Target, a glutathione S-transferase-like protein from Gonapodya prolifera: MAPNLTLYFSVGSCSGASYLALKVAKIPFTAIRADTKTHKIVATGEDYYQINPKGAVPSLFIDGDLLTENAAILPYIADLAPEAKLAPAAGTPLRYKLHEALSEVGVDLHKLGFGALFNPALQGEARDAQVAKLHGYLKRFDTKLSKNKWLLGETLSVADFYAAVCFSWGAFLKISYDDYPNIVRYQKDFDAVPGIAEAKAEWLSGGPKA
Starting antibody Fv, with VH and VL each numbered sequentially from its first residue: VH: EVQLQQSGPELVKPGASVKMSCKASGYFFTSFYMHWVKQKPGQGLEWIGYISQYRDEIKYNEKFKGKATLTSDKSSSTAYMELSSLTSEDSAVYYCARLGHVAYWGQGTLVTVSA VL: DIVMTQSPATLSVTPGDRVSLSCRASQSIKIGLHWYRQKSHESPRLLIKYASQLDSGIPSRFSGSGSGSDFTLSINSVEPEDVGVYYCQNVSTDSPTFGSGTKLEIK
Every structure and every effect on binding described here was calculated by computer; none of it was measured in a laboratory.

The first variant carries two VH substitutions, R55→W in CDR-H2 and G100→N in CDR-H3. Its predicted affinity is much lower, so the parent sequence stays as it is. In the parent sequence, VH R55 lies against target Y49, and VH G100 only grazes target E46, Q50 and I51. The new tryptophan turns to target P53, packing there and hydrogen-bonding to its backbone, while N100 packs on target Q50 and hydrogen-bonds to it. Elsewhere, VH Y33 loses its hydrogen bond and packing with target D47, and VL Y50 loses its hydrogen bond to target Y8. The likely lesson is that new local contacts don't make up for the older ones they disturb, though the two substitutions can't be separated.

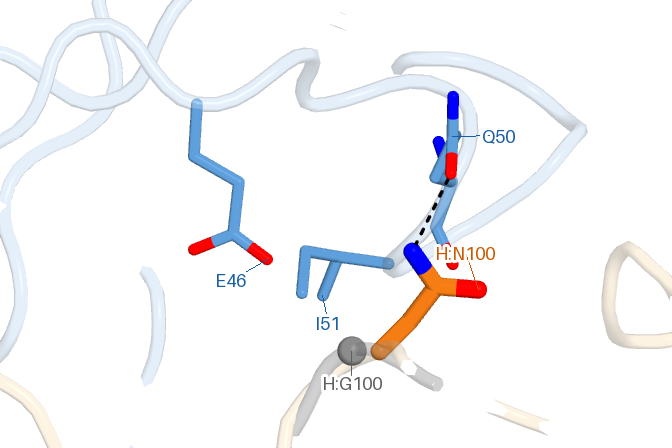
VH G100→N near target E46, Q50 and I51, with the old side chain in gray, the new one in orange and the target's residues in blue. In every panel, a dashed line is a polar contact in that particular model; the discussion ignores those that don't recur across predictions.

The next variant has a single substitution in CDR-L2, VL Y50→L. Predicted affinity drops sharply, and the substitution is not kept. The tyrosine hydrogen-bonds to target Y8 and E46 and packs on target I32, T44 and E46, joining a strand to the nearby loop. With leucine, the model gives no dependable placement of the antibody, so there are no new contacts to read. Leucine is greasy and has no hydroxyl, so it can't replace those hydrogen bonds, which probably accounts for much of the loss.

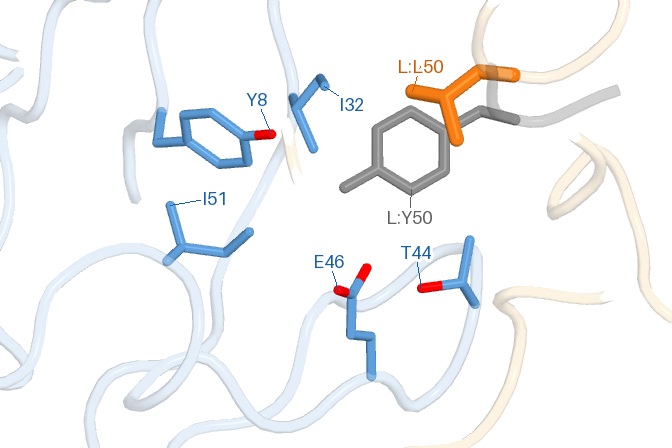
VL Y50→L, shown with target Y8, I32, T44, E46 and I51.

Three substitutions come together in the next variant: VH S31→D in CDR-H1, VH V102→N in CDR-H3 and VL I31→L in CDR-L1. Predicted affinity is higher, and all three pass into the new parent sequence. VH residue 31 goes from grazing target P53 to packing on it. VH residue 102 gives up its packing on target G64 and now only brushes F61 and G64. VL L31 does what the isoleucine did, packing on target A43 and pairing with it backbone to backbone. The aspartate's fuller contact may help, but nothing here isolates it, and the gain belongs to the trio.

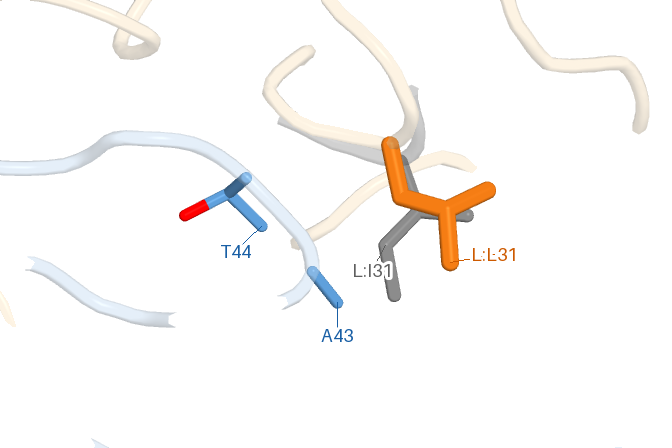
VL I31→L beside target A43 and T44.

Another triple variant changes only VL: G32→R in CDR-L1, S56→F in CDR-L2 and S92→V in CDR-L3. Predicted affinity is much lower, and the parent sequence is unchanged. All three original residues are small and touch the target only lightly: G32 at T44, S56 at N4, and S92 at T44, G45 and E46. The variant has no reliably predicted binding position, so its contacts can't be compared. A plausible reading is that larger side chains crowd a place where the light chain sits close to the target, but which of them does the harm is unknown.

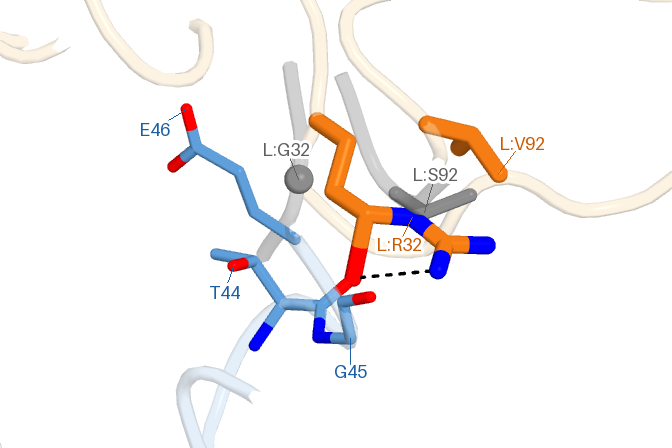
VL G32→R and S92→V, with target T44, G45 and E46.

VL S92→G, in CDR-L3, is tested alone. Predicted affinity is lower, a plain loss rather than a collapse, and the serine stays. Serine lightly touches target T44, G45 and E46; glycine keeps only the first two. Nearby, VL D94 gains a salt bridge with target K40 but no longer packs on target D47. The new salt bridge evidently doesn't rescue the variant, which suggests that the small polar side chain at position 92 is worth having.

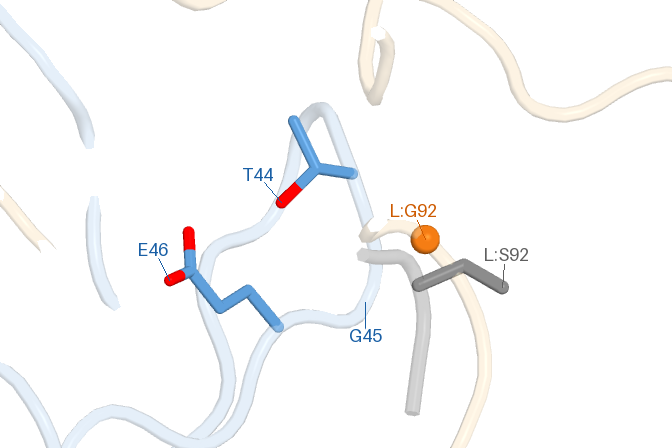
VL S92→G at target T44, G45 and E46.

The next variant makes one large-to-small change in CDR-H1, VH Y33→A. Predicted affinity is higher, and alanine joins the parent sequence. This is surprising on contacts alone. The tyrosine hydrogen-bonds to target D47 and packs on D47, Y49 and Q50, whereas alanine barely reaches Q50. The contacts don't explain the gain. What the result does show, since the substitution stands alone, is that a residue with many visible contacts isn't necessarily one the interface depends on.

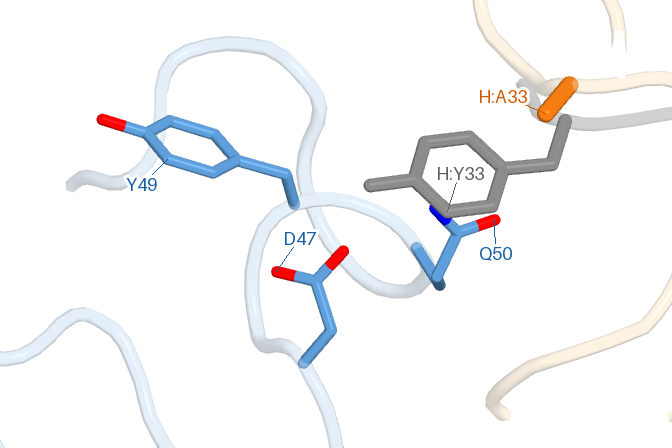
VH Y33→A, with target D47, Y49 and Q50.

VH H35→Q in CDR-H1 is then paired with VL S92→A in CDR-L3. Predicted affinity is lower, and neither substitution is carried forward. VH H35 hydrogen-bonds to target Q50, on a helix; glutamine in its place merely touches that residue. VL A92 keeps light contact with target T44, G45 and E46 but no longer reaches K40. VH Y50 now packs on target Q50, and VL D94 moves out of its unfavorable closeness to target D47, yet neither shift rescues the variant. The lost histidine hydrogen bond is a reasonable suspect, though the pair was never split.

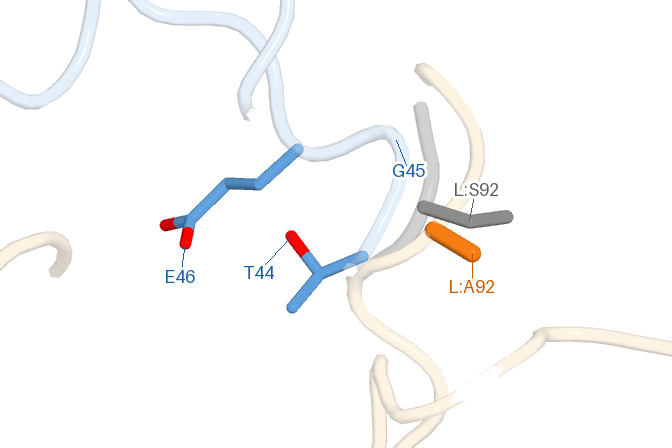
VL S92→A near target T44, G45 and E46.

Another set of VL substitutions combines K30→M in CDR-L1 with S92→Q and D94→Y in CDR-L3. Predicted affinity falls steeply, and the parent sequence stands. VL K30 hydrogen-bonds to the backbone of target V42 and packs on A43, while VL D94 packs on target D47 despite their matching negative charges. Tyrosine removes that charge conflict, but the variant as a whole still loses any trustworthy placement on the target. Methionine is about as long as lysine but can't offer its charged, hydrogen-bonding end, which may contribute; the three effects remain tangled.

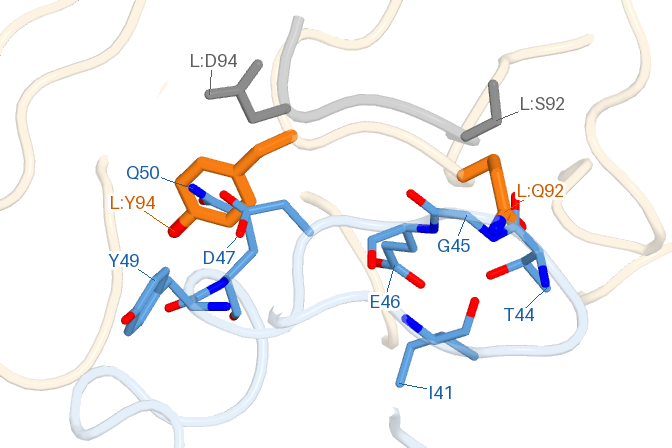
VL S92→Q and D94→Y laid onto the earlier design's pose, with target I41, T44, G45, E46, D47, Y49 and Q50.

VH F32→V, in CDR-H1, is a single substitution. Predicted affinity is much lower, and phenylalanine stays. Its ring packs on target F61 and L66, two hydrophobic strand residues. Valine loses both and only skims target Q50. Both side chains are hydrophobic, so greasiness alone seems insufficient here: the size and aromatic ring of phenylalanine probably matter.

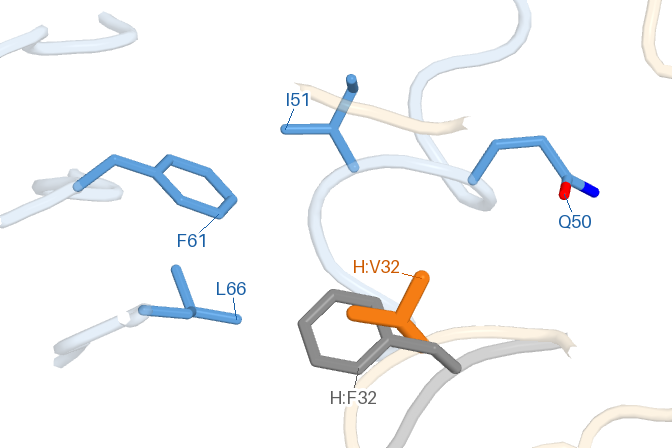
VH F32→V, with target Q50, I51, F61 and L66.

The following variant joins two CDR-H3 substitutions, VH H101→F and N102→Y, to VL L31→N in CDR-L1. Predicted affinity is far lower, and none of them is retained. VH H101 packs on target T6, Y8 and F61 and hydrogen-bonds to Y8; VH N102 just touches target G64; VL L31 packs on target A43 and shares backbone hydrogen bonding with it. No firm binding position emerges for the variant. Phenylalanine could keep histidine's aromatic character but not its hydrogen bond, a likely cost, although the other two changes may share the blame.

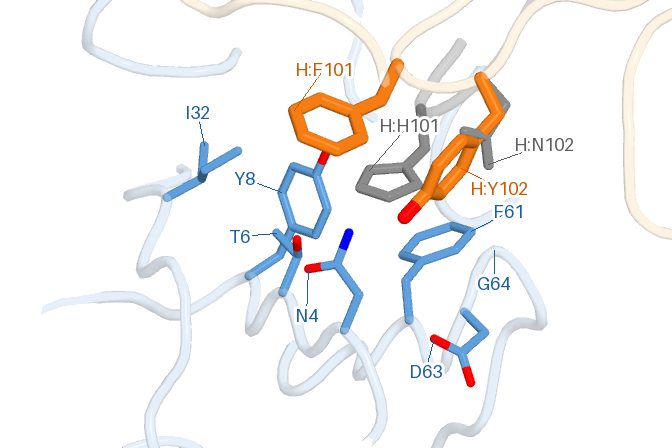
VH H101→F and N102→Y laid onto the earlier design's pose, with target N4, T6, Y8, I32, F61, D63 and G64.

In CDR-H2, VH Y54→D is tried by itself. Predicted affinity is much lower, and the tyrosine remains. Tyrosine packs on both target P53 and K54, in a loop; aspartate still packs on P53 but loses K54. A negative charge near a lysine might look attractive on paper, yet it doesn't pay off here. The simplest inference is that the broad aromatic side chain is what this spot needs.

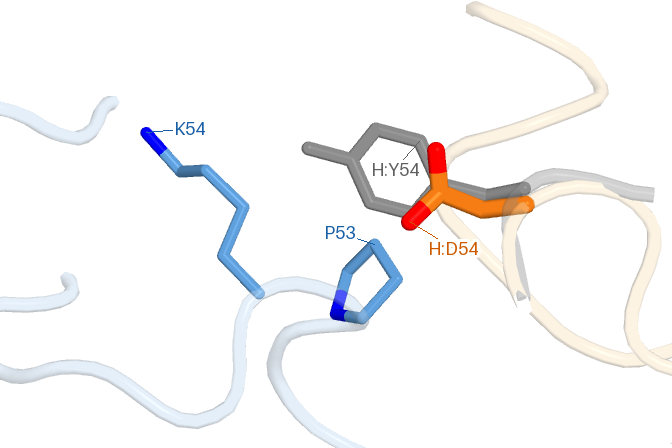
VH Y54→D beside target P53 and K54.

Three loops change at once in the next variant: VH Y50→R in CDR-H2, VL K30→V in CDR-L1 and VL S92→R in CDR-L3. Predicted affinity drops heavily, and the parent sequence is kept. VH Y50 had only slight contact with target D47 and Q50, and arginine touches just Q50. VL V30 packs on target T44 but gives up lysine's packing on A43 and its hydrogen bond to the V42 backbone. VL R92 packs on target G45, and its own backbone hydrogen-bonds to K40. Meanwhile VL L31 loses its backbone pairing with target A43. Valine's side chain can't form hydrogen bonds, which fits the damage around CDR-L1, but the share of each substitution is unresolved.

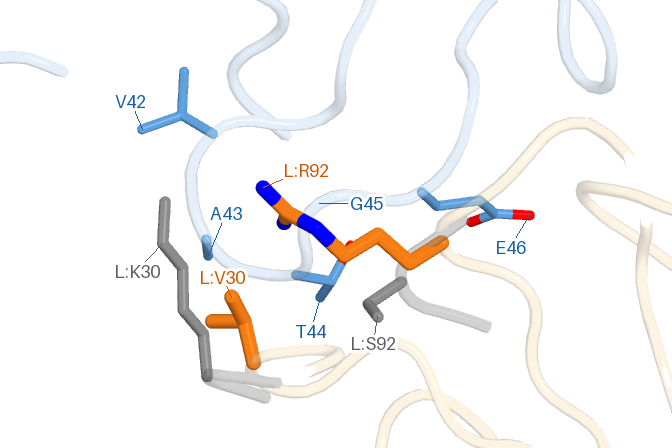
VL K30→V and S92→R, with target V42, A43, T44, G45 and E46.

VH Y54→R in CDR-H2 is next combined with VL V91→I and S92→F, both in CDR-L3. Predicted affinity is again much lower, and the parent sequence continues unaltered. VH Y54 packs on target P53 and K54; VL V91 lightly meets G45, E46 and D47; VL S92 lightly meets K40, T44, G45 and E46. The model can't place this variant with confidence. Arginine brings a positive charge toward target K54 and lacks tyrosine's ring, a probable handicap, but the light-chain changes could matter as much.

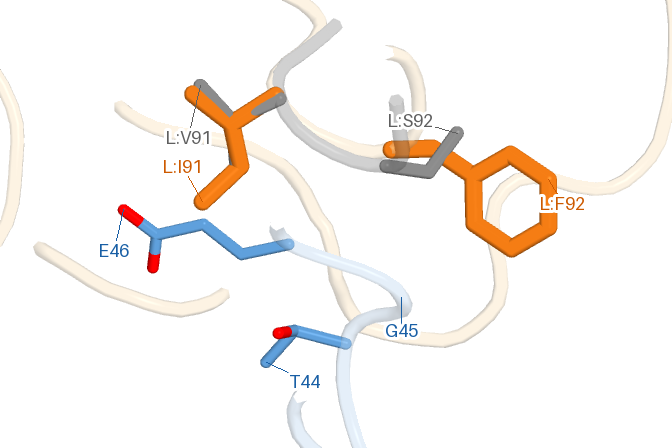
VL V91→I and S92→F, with target T44, G45 and E46.

VH A103→I in CDR-H3 and VL L31→T in CDR-L1 form the next variant. Predicted affinity is higher, and both enter the parent sequence. VH residue 103 has no steady contact with the target before or after. VL T31 keeps the backbone pairing with target A43 and exchanges leucine's packing for a side-chain hydrogen bond to A43's backbone, while the neighboring VL K30 now also packs on target T44. Threonine's small, polar side chain may suit this exposed stretch of target backbone, but a contribution from I103 can't be excluded.

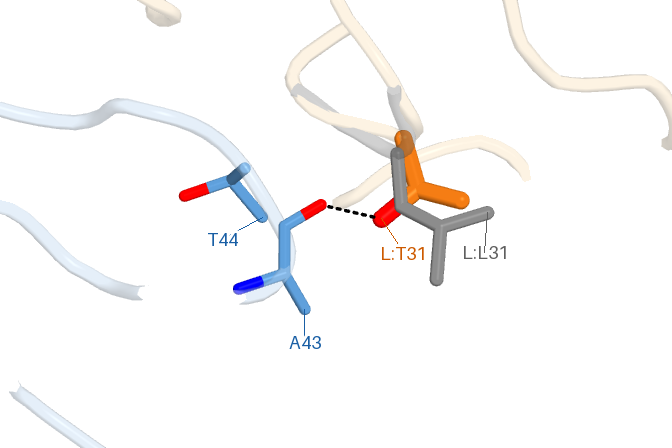
VL L31→T beside target A43 and T44.

That variant is the best of the series, with predicted affinity far higher than the starting antibody's. It differs from the start by S31→D, Y33→A, V102→N and A103→I in VH, and I31→T in VL.

Final antibody Fv, VH and VL: VH: EVQLQQSGPELVKPGASVKMSCKASGYFFTDFAMHWVKQKPGQGLEWIGYISQYRDEIKYNEKFKGKATLTSDKSSSTAYMELSSLTSEDSAVYYCARLGHNIYWGQGTLVTVSA VL: DIVMTQSPATLSVTPGDRVSLSCRASQSIKTGLHWYRQKSHESPRLLIKYASQLDSGIPSRFSGSGSGSDFTLSINSVEPEDVGVYYCQNVSTDSPTFGSGTKLEIK

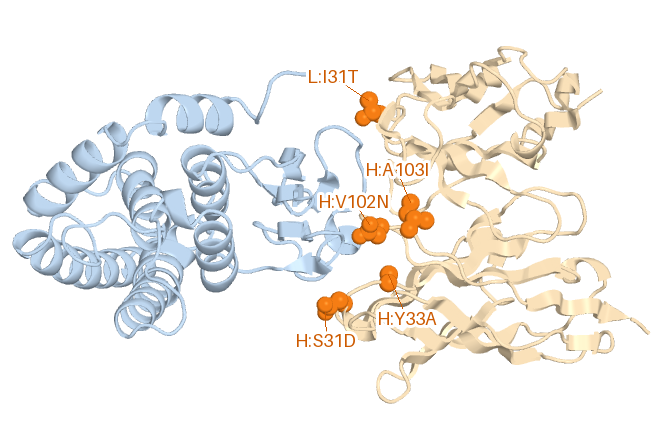
The whole final complex, with the target in pale blue, the antibody in pale orange and the side chains that differ from the start as orange spheres.

Taken together, the predictions favor an antibody that keeps a few well-matched anchors. On the heavy chain, position 32 wants a large aromatic side chain against target F61 and L66, and position 54 wants tyrosine over P53 and K54; single substitutions support both. H35, bonded to target Q50, and H101, which combines packing with a hydrogen bond to target Y8, look worth keeping, though each was changed only alongside others. Position 33 does better with alanine than with tyrosine, for reasons the contacts leave open.

On the light chain, Y50 is the clearest anchor, needing both its ring and its hydroxyl near target T44 and E46. K30 appears to need a long side chain that can hydrogen-bond to the V42 backbone, and position 31 seems to accept a small polar threonine beside A43; both readings rest on combined substitutions. Position 92 is best left as serine: glycine alone lowers predicted affinity, and every variant with another residue there also does worse, though always in company. The general caution is to avoid trading an established anchor for a new contact next door, and to avoid adding bulk where the light chain already sits close to the target.